The target is a glyoxalase/bleomycin resistance/dioxygenase family protein from Alphaproteobacteria. The site spans two helices and nearby loops, and the binder is a 63-residue minibinder.

Target sequence: MAHGIGKGLGEMICTHGIILGTERYEACLAFYRDVLELPVWFEKEGLCCLRFGDGYLMIETGGHARDGRKSNAENPTMLRFNVKDVDSAADLLEARGVPVQRKSFDWGQVATFTDPDGNACELKDAEDPFFSRPGQRSVSERRQARPE

Starting binder: MEVKLADSSKKSNWYMVKLNGKKFYLNIDKSGKLLVIALNGFKPSTKEEKEEALKAYREWAKQ

Predicted structure:
């Protein structure tokens, strides 16, 4: 049997992962493993799998890189890193050669940066009020989560 | 030419080397081994530029 008994795929998922294919493999690996210090889970020729919260981020060869930030058409996906203290995390990244753009909102802070492949990354406050009412969201909470 | 300690962790130190209007970031482990050398923003740089930045760090570290 390929399925769980009487369950949809969502209940069958045990973990999650992201695969980043990049033609700038060595730079991206140094970025995620050494600058961001994501722990190595395992390595093979041409790929390295890093721990990423409760899931994983696999860096492997492939893809197409860009100098600067990729457009939304090129990559509409953003890697989100939920952290306790956005300013402290951003300061750490800047001290390690990663320029960071910071924005403050009524509900909290975000800080954005770009990996060596051109992909968007974002630090987000893990205690953001948007997340504090699971299963029930007011209209004003929804509007505040993405102002504009 | 400017060199300074930018950040420190249990594993290693990060140094900023400003040379010819460019900032390089060097990750040096506690034993003195170079782990990473990258231009600010991880923009592409030549082997020669990296070698020059490393040399500047080493000269500074002797003082």
């Amino acid at each position: 049997m390929a399925h769980g008994i009487g369950k949809g795929l969502g209940e069958m998922i045990c973990t999650h992962g992201i695969i980043l294919g990049t033609e700038r493999y060595e730079a991206c690996l140094a970025f995620y493993r050494d600058v961001l210090e994501l722990p190595v889970w395992f390595e093979k020729e041409g790929l390295c799998c890093l721990r990423f919260g409760d899931g994983y981020l696999m860096i492997e060869t492939g893809g197409h890189a860009r100098d600067g930030r990729k457009s939304n058409a090129e990559n509409p996906t953003m890697l989100r890193f939920n952290v306790k203290d956005v300013d402290s995390a951003a300061d750490l990244l800047e001290a390690r050669g990663v320029p960071v753009q910071r924005k403050s909102f009524d509900w909290g802070q975000v800080a954005t940066f770009t990996d060596p492949d051109g992909n968007a990354c974002e630090l987000k406050d893990a205690e953001d009020p948007f997340f504090s009412r699971p299963g029930q969201r007011s209209v004003s909470e929804r509007r505040q989560a993405r102002p504009e | 030419m400017e060199v300074k300690l930018a950040d420190s962790s249990k594993k290693s130190n990060w140094y900023m080397v400003k040379l010819n209007g460019k900032k390089f970031y060097l990750n040096i482990d506690k034993s003195g081994k170079l782990l990473v050398i990258a231009l600010n923003g991880f923009k592409p740089s030549t082997k020669e530029e990296k070698e020059e930045a490393l040399k500047a760090y080493r000269e500074w570290a002797k003082q």

All structures and binding changes here are computational predictions, not observations. Each trial makes one substitution in the template, the best binder so far.

Binder loop residue F42 rests against target F31, V35 and P116. Assume F42M is introduced. Is binding predicted to drop?

Prediction: Yes, it drops. The variant has no reliably modelled pose, but flexible methionine is probably a poor stand-in for a flat ring on this nonpolar patch.

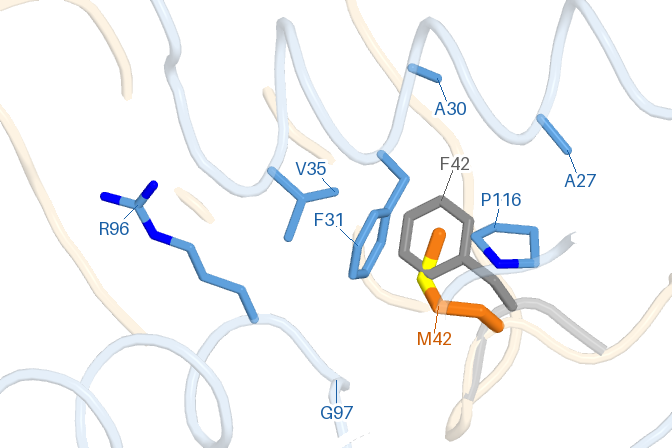
F42M near target F31, V35 and P116, with the old side chain gray, the new one orange and target residues blue. Only one of the repeated predictions is pictured each time, with dashes for its possible hydrogen bonds; the discussion ignores those that don't recur across predictions.

In the same binder loop, N40 grazes target G97, V98 and P99. Does N40D weaken or strengthen the predicted grip?

Prediction: It weakens it, and the binder's placement becomes uncertain. Aspartate has nearly the shape of asparagine, so its negative charge is the likely problem.

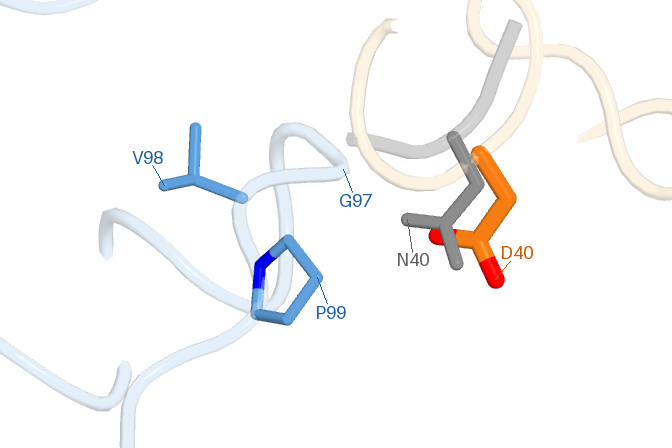
N40D beside target G97, V98 and P99.

Y25, on the binder's third strand, lies against target A95, R96 and G97. Is Y25R expected to hold the target more firmly than the template does?

Prediction: No, less firmly. No dependable pose emerges. Arginine gives up the aromatic face and may also be repelled by target R96.

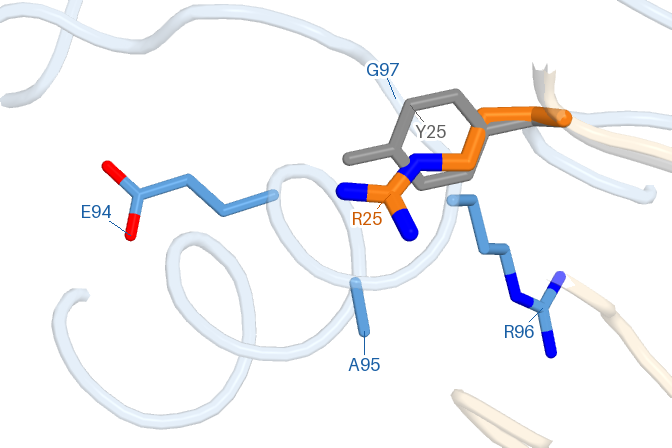
Y25R with target E94, A95, R96 and G97.

F42H puts a smaller ring where the binder meets target F31, V35 and P116. In predicted binding, is it an improvement or a regression?

Prediction: A large regression, with no trustworthy pose. Histidine's polar nitrogens are presumably costly to bury among hydrophobic side chains.

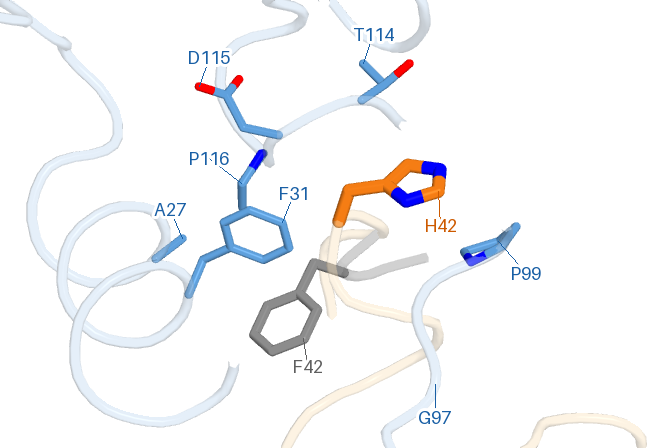
F42H near target A27, F31 and P116.

N27, on the binder's third strand, makes no steady contact with the target. Does N27K leave predicted binding better or worse?

Prediction: Much better, and N27K enters the template. The lysine lies along target D34, hydrogen bonds to its backbone and forms a salt bridge with target E37, while binder D7 loses its packing against target A95. Extra reach and a positive charge seem to suit this acidic edge.

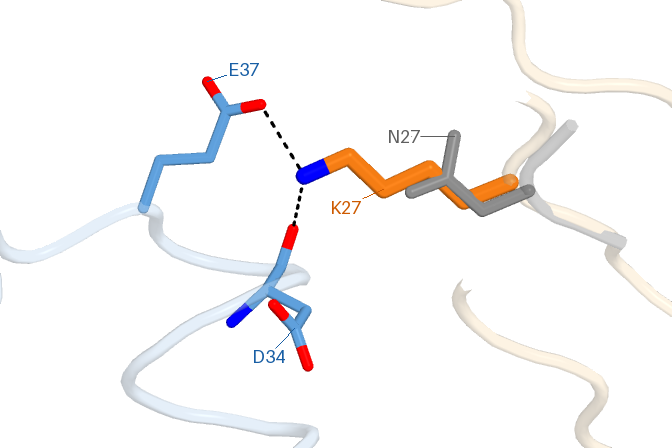
N27K with target D34 and E37.

Assume F42I replaces the binder ring that touches target F31, V35 and P116. Is binding predicted to drop?

Prediction: Yes, sharply, and the binder cannot be placed with confidence. Isoleucine is thoroughly nonpolar, which suggests that shape matters here as well as hydrophobicity.

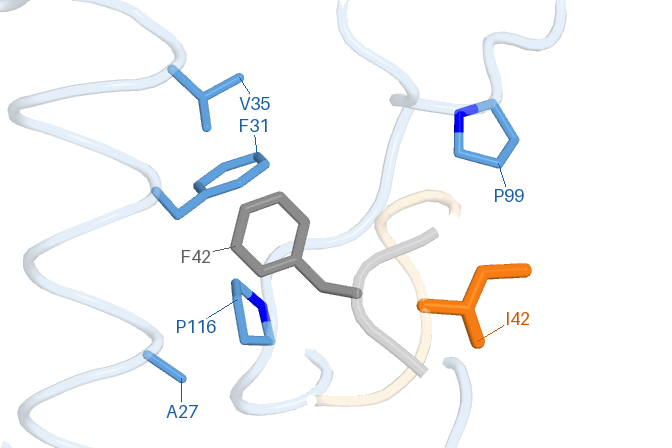
F42I near target F31, V35 and P116.

Binder K27 engages target D34 and E37. Does K27R weaken or strengthen the modelled grip?

Prediction: It weakens it. Arginine keeps the backbone hydrogen bond and the salt bridge but loses the packing against target D34. Lysine's slimmer tip may let its carbon chain settle closer.

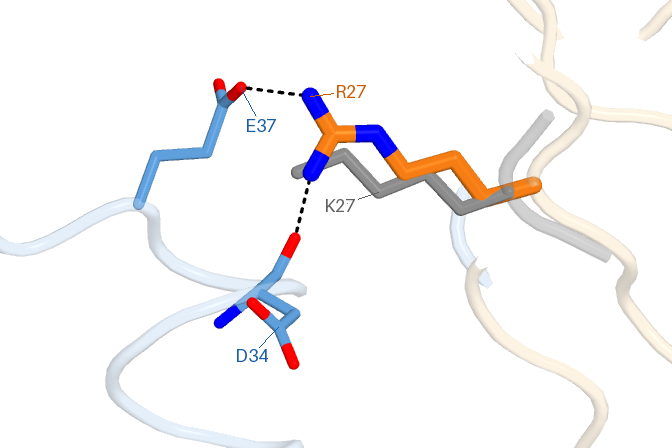
K27R beside target D34 and E37.

Binder loop residue G41 shares a backbone-to-backbone hydrogen bond with target G97. Is G41V expected to hold the target more firmly?

Prediction: No, far less firmly, and no convincing pose remains. The loop may need backbone angles, or a close approach, that glycine allows and branched valine resists.

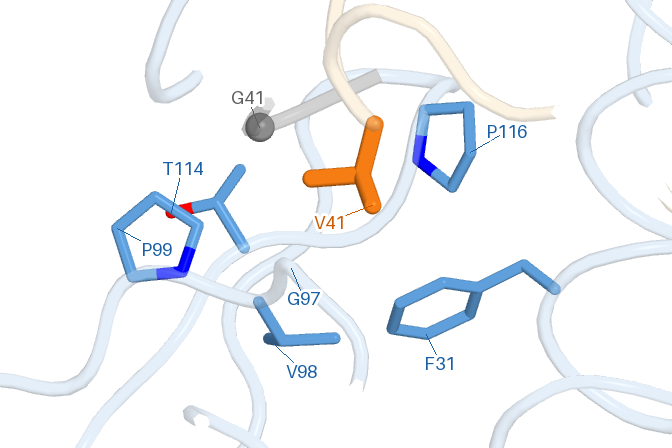
G41V near target G97, V98 and P99.

K27H changes the binder lysine that reaches target D34 and E37. Is predicted binding an improvement or a regression over the template?

Prediction: A large regression. The pose is too uncertain to read, but histidine, shorter and mostly uncharged, probably cannot sustain the salt bridge.

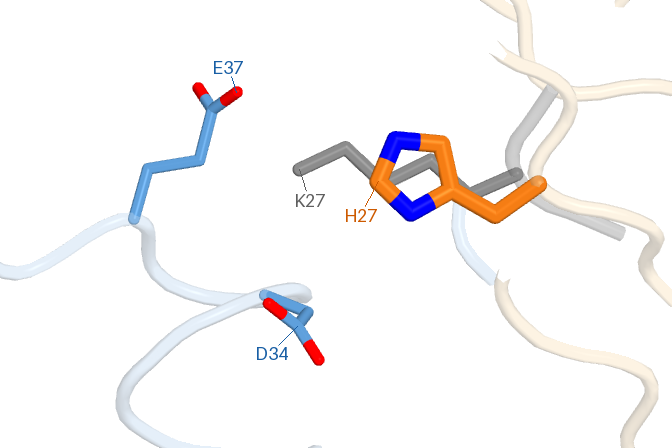
K27H with target D34 and E37.

F42L offers leucine in place of the binder's ring on target F31, V35 and P116. Is computed binding better or worse?

Prediction: Much worse. Leucine still touches target F31 and P116 but loses V35, apparently covering too little of the patch.

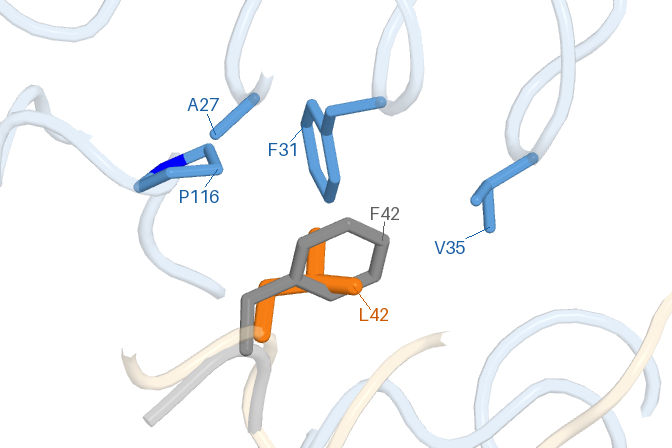
F42L among target A27, F31, V35 and P116.

A6, on the binder's first strand, only brushes target A95 in the template. Assume A6T is introduced. Is binding predicted to drop?

Prediction: No, it rises, and A6T joins N27K in the template. Threonine sits against target A95 and hydrogen bonds to its backbone. The gain plausibly comes from the hydroxyl, which can use a polar backbone group as alanine's methyl cannot.

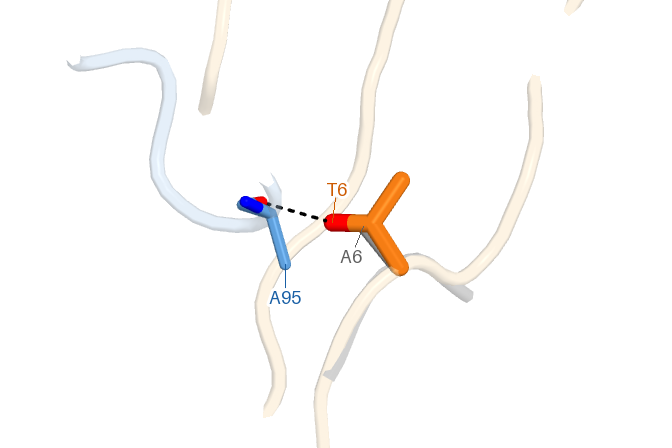
A6T beside target A95.

Binder Y25 covers target A95, R96 and G97. Does Y25W weaken or strengthen the predicted grip?

Prediction: It weakens it. The larger tryptophan touches the same target residues, so the contacts do not explain the loss.

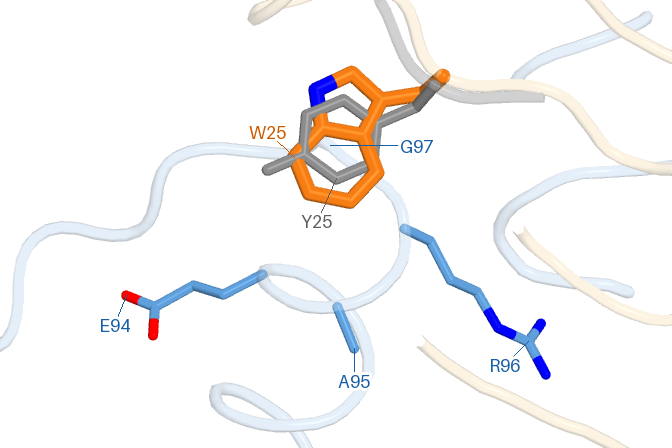
Y25W with target E94, A95, R96 and G97.

Binder N40 lightly touches target G97 and P99. Is N40T expected to hold the target more firmly?

Prediction: No, about as firmly, so the template keeps N40. Threonine rests on target P99, binder K27 gains a salt bridge with target D34, and binder V36 meets target A30. These added contacts bring no clear benefit.

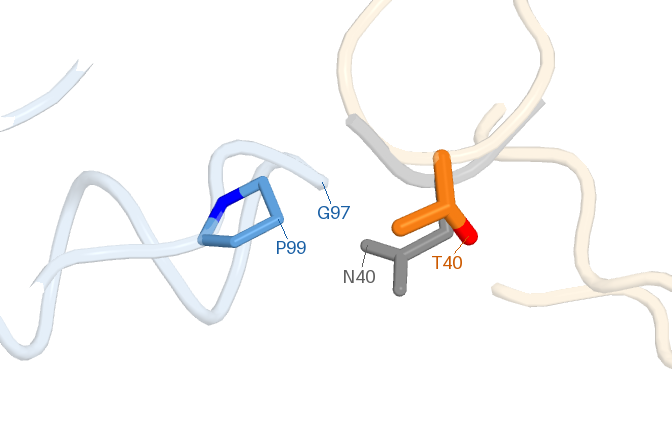
N40T beside target G97 and P99.

G41Q adds a side chain where the binder's backbone hydrogen bonds to target G97. In predicted binding, is it an improvement or a regression?

Prediction: A large regression. Yet the hydrogen bond survives, glutamine contacts target P99, and binder K27 gains a salt bridge with target D34. The contacts do not account for this result; strain in a loop suited to glycine is one possibility.

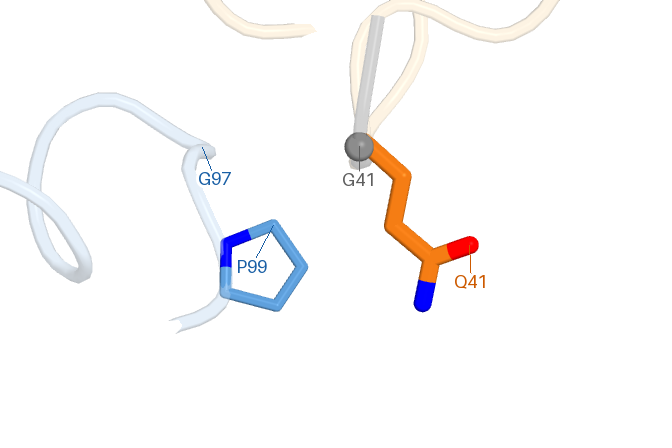
G41Q with target G97 and P99.

A38, on the binder's fourth strand, has no lasting contact with the target. Does A38Y leave modelled binding better or worse?

Prediction: Better, and A38Y joins A6T and N27K in the template. Tyrosine lies against target V35 and R96 and hydrogen bonds to the R96 backbone, probably filling space that alanine leaves empty. Nearby contacts shift too: binder D7 regains packing against target A95 as binder T6 and Y25 lose theirs, and binder F42 reaches target A30.

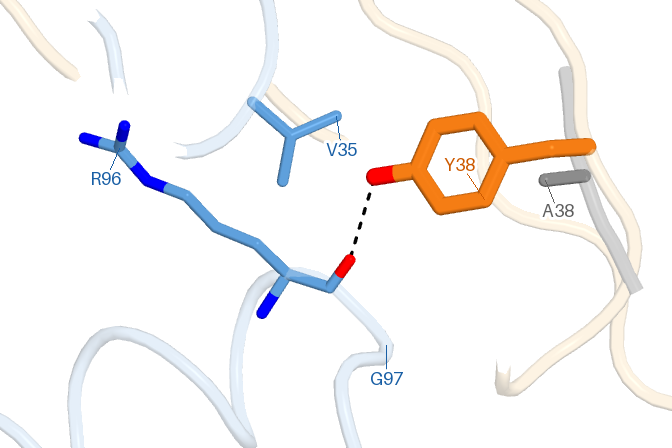
A38Y near target V35, R96 and G97.

Binder N40 now skims target G97, V98 and P99. Assume N40K is introduced. Is binding predicted to drop?

Prediction: No, it stays about level, and the template is unchanged. Lysine leans on target G97 and P99, but restraining so flexible a chain may cost as much as that contact gains.

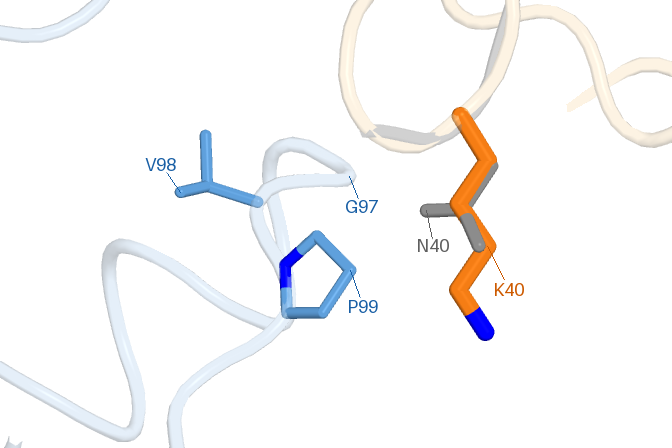
N40K beside target G97, V98 and P99.

Binder F42 nestles against target A30, F31, V35 and P116. Does F42Y weaken or strengthen the predicted grip?

Prediction: It weakens it greatly. Tyrosine keeps target F31 and P116 and picks up V98, but loses A30 and V35, while binder D7 slips off target A95. The added hydroxyl probably shifts the ring out of its nonpolar seat.

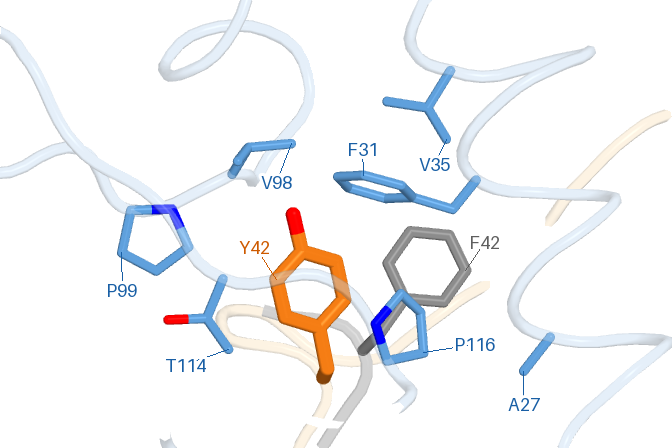
F42Y among target F31, V35, V98 and P116.

The best design of the series carries A6T, N27K and A38Y. It is predicted to bind far better than the starting binder, with a confidently modelled interface.

Final binder: MEVKLTDSSKKSNWYMVKLNGKKFYLKIDKSGKLLVIYLNGFKPSTKEEKEEALKAYREWAKQ

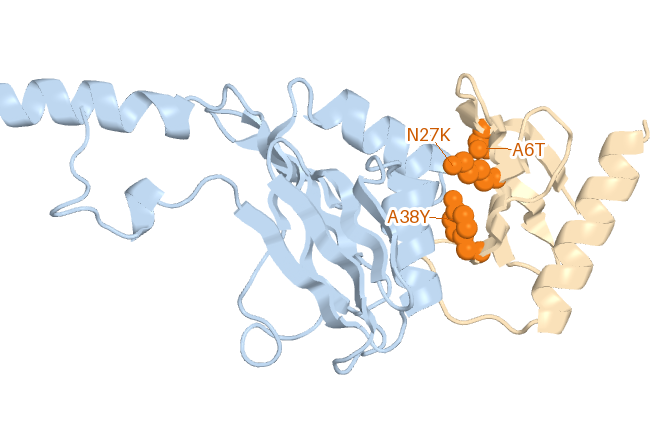
The whole final complex, with the target pale blue, the binder pale orange and the side chains from A6T, N27K and A38Y as orange spheres.

What does this target want from a binder? The predictions favor phenylalanine at binder position 42, on the hydrophobic patch of target A30, F31, V35 and P116, and glycine at binder position 41, paired with the backbone of target G97. At the acidic edge formed by target D34 and E37, they favor a long, positive side chain at binder position 27, with lysine ahead of arginine and far ahead of asparagine or histidine.

They also favor side chains that hydrogen bond to the target's backbone: binder T6 to target A95, and binder Y38 to target R96, with its ring against target V35 and R96. Tyrosine is preferred to arginine or tryptophan at binder position 25. The modelled interface also includes binder D7 in a salt bridge with target R96, binder W14 on target V35 and R96, and binder V36 on target D34, though no trial tests these residues.

Binder position 40 tolerates asparagine, threonine or lysine, but the predictions argue against aspartate there. They also argue against valine or glutamine at binder position 41, and against aliphatic or more polar replacements for binder F42, even ones as conservative as leucine or tyrosine.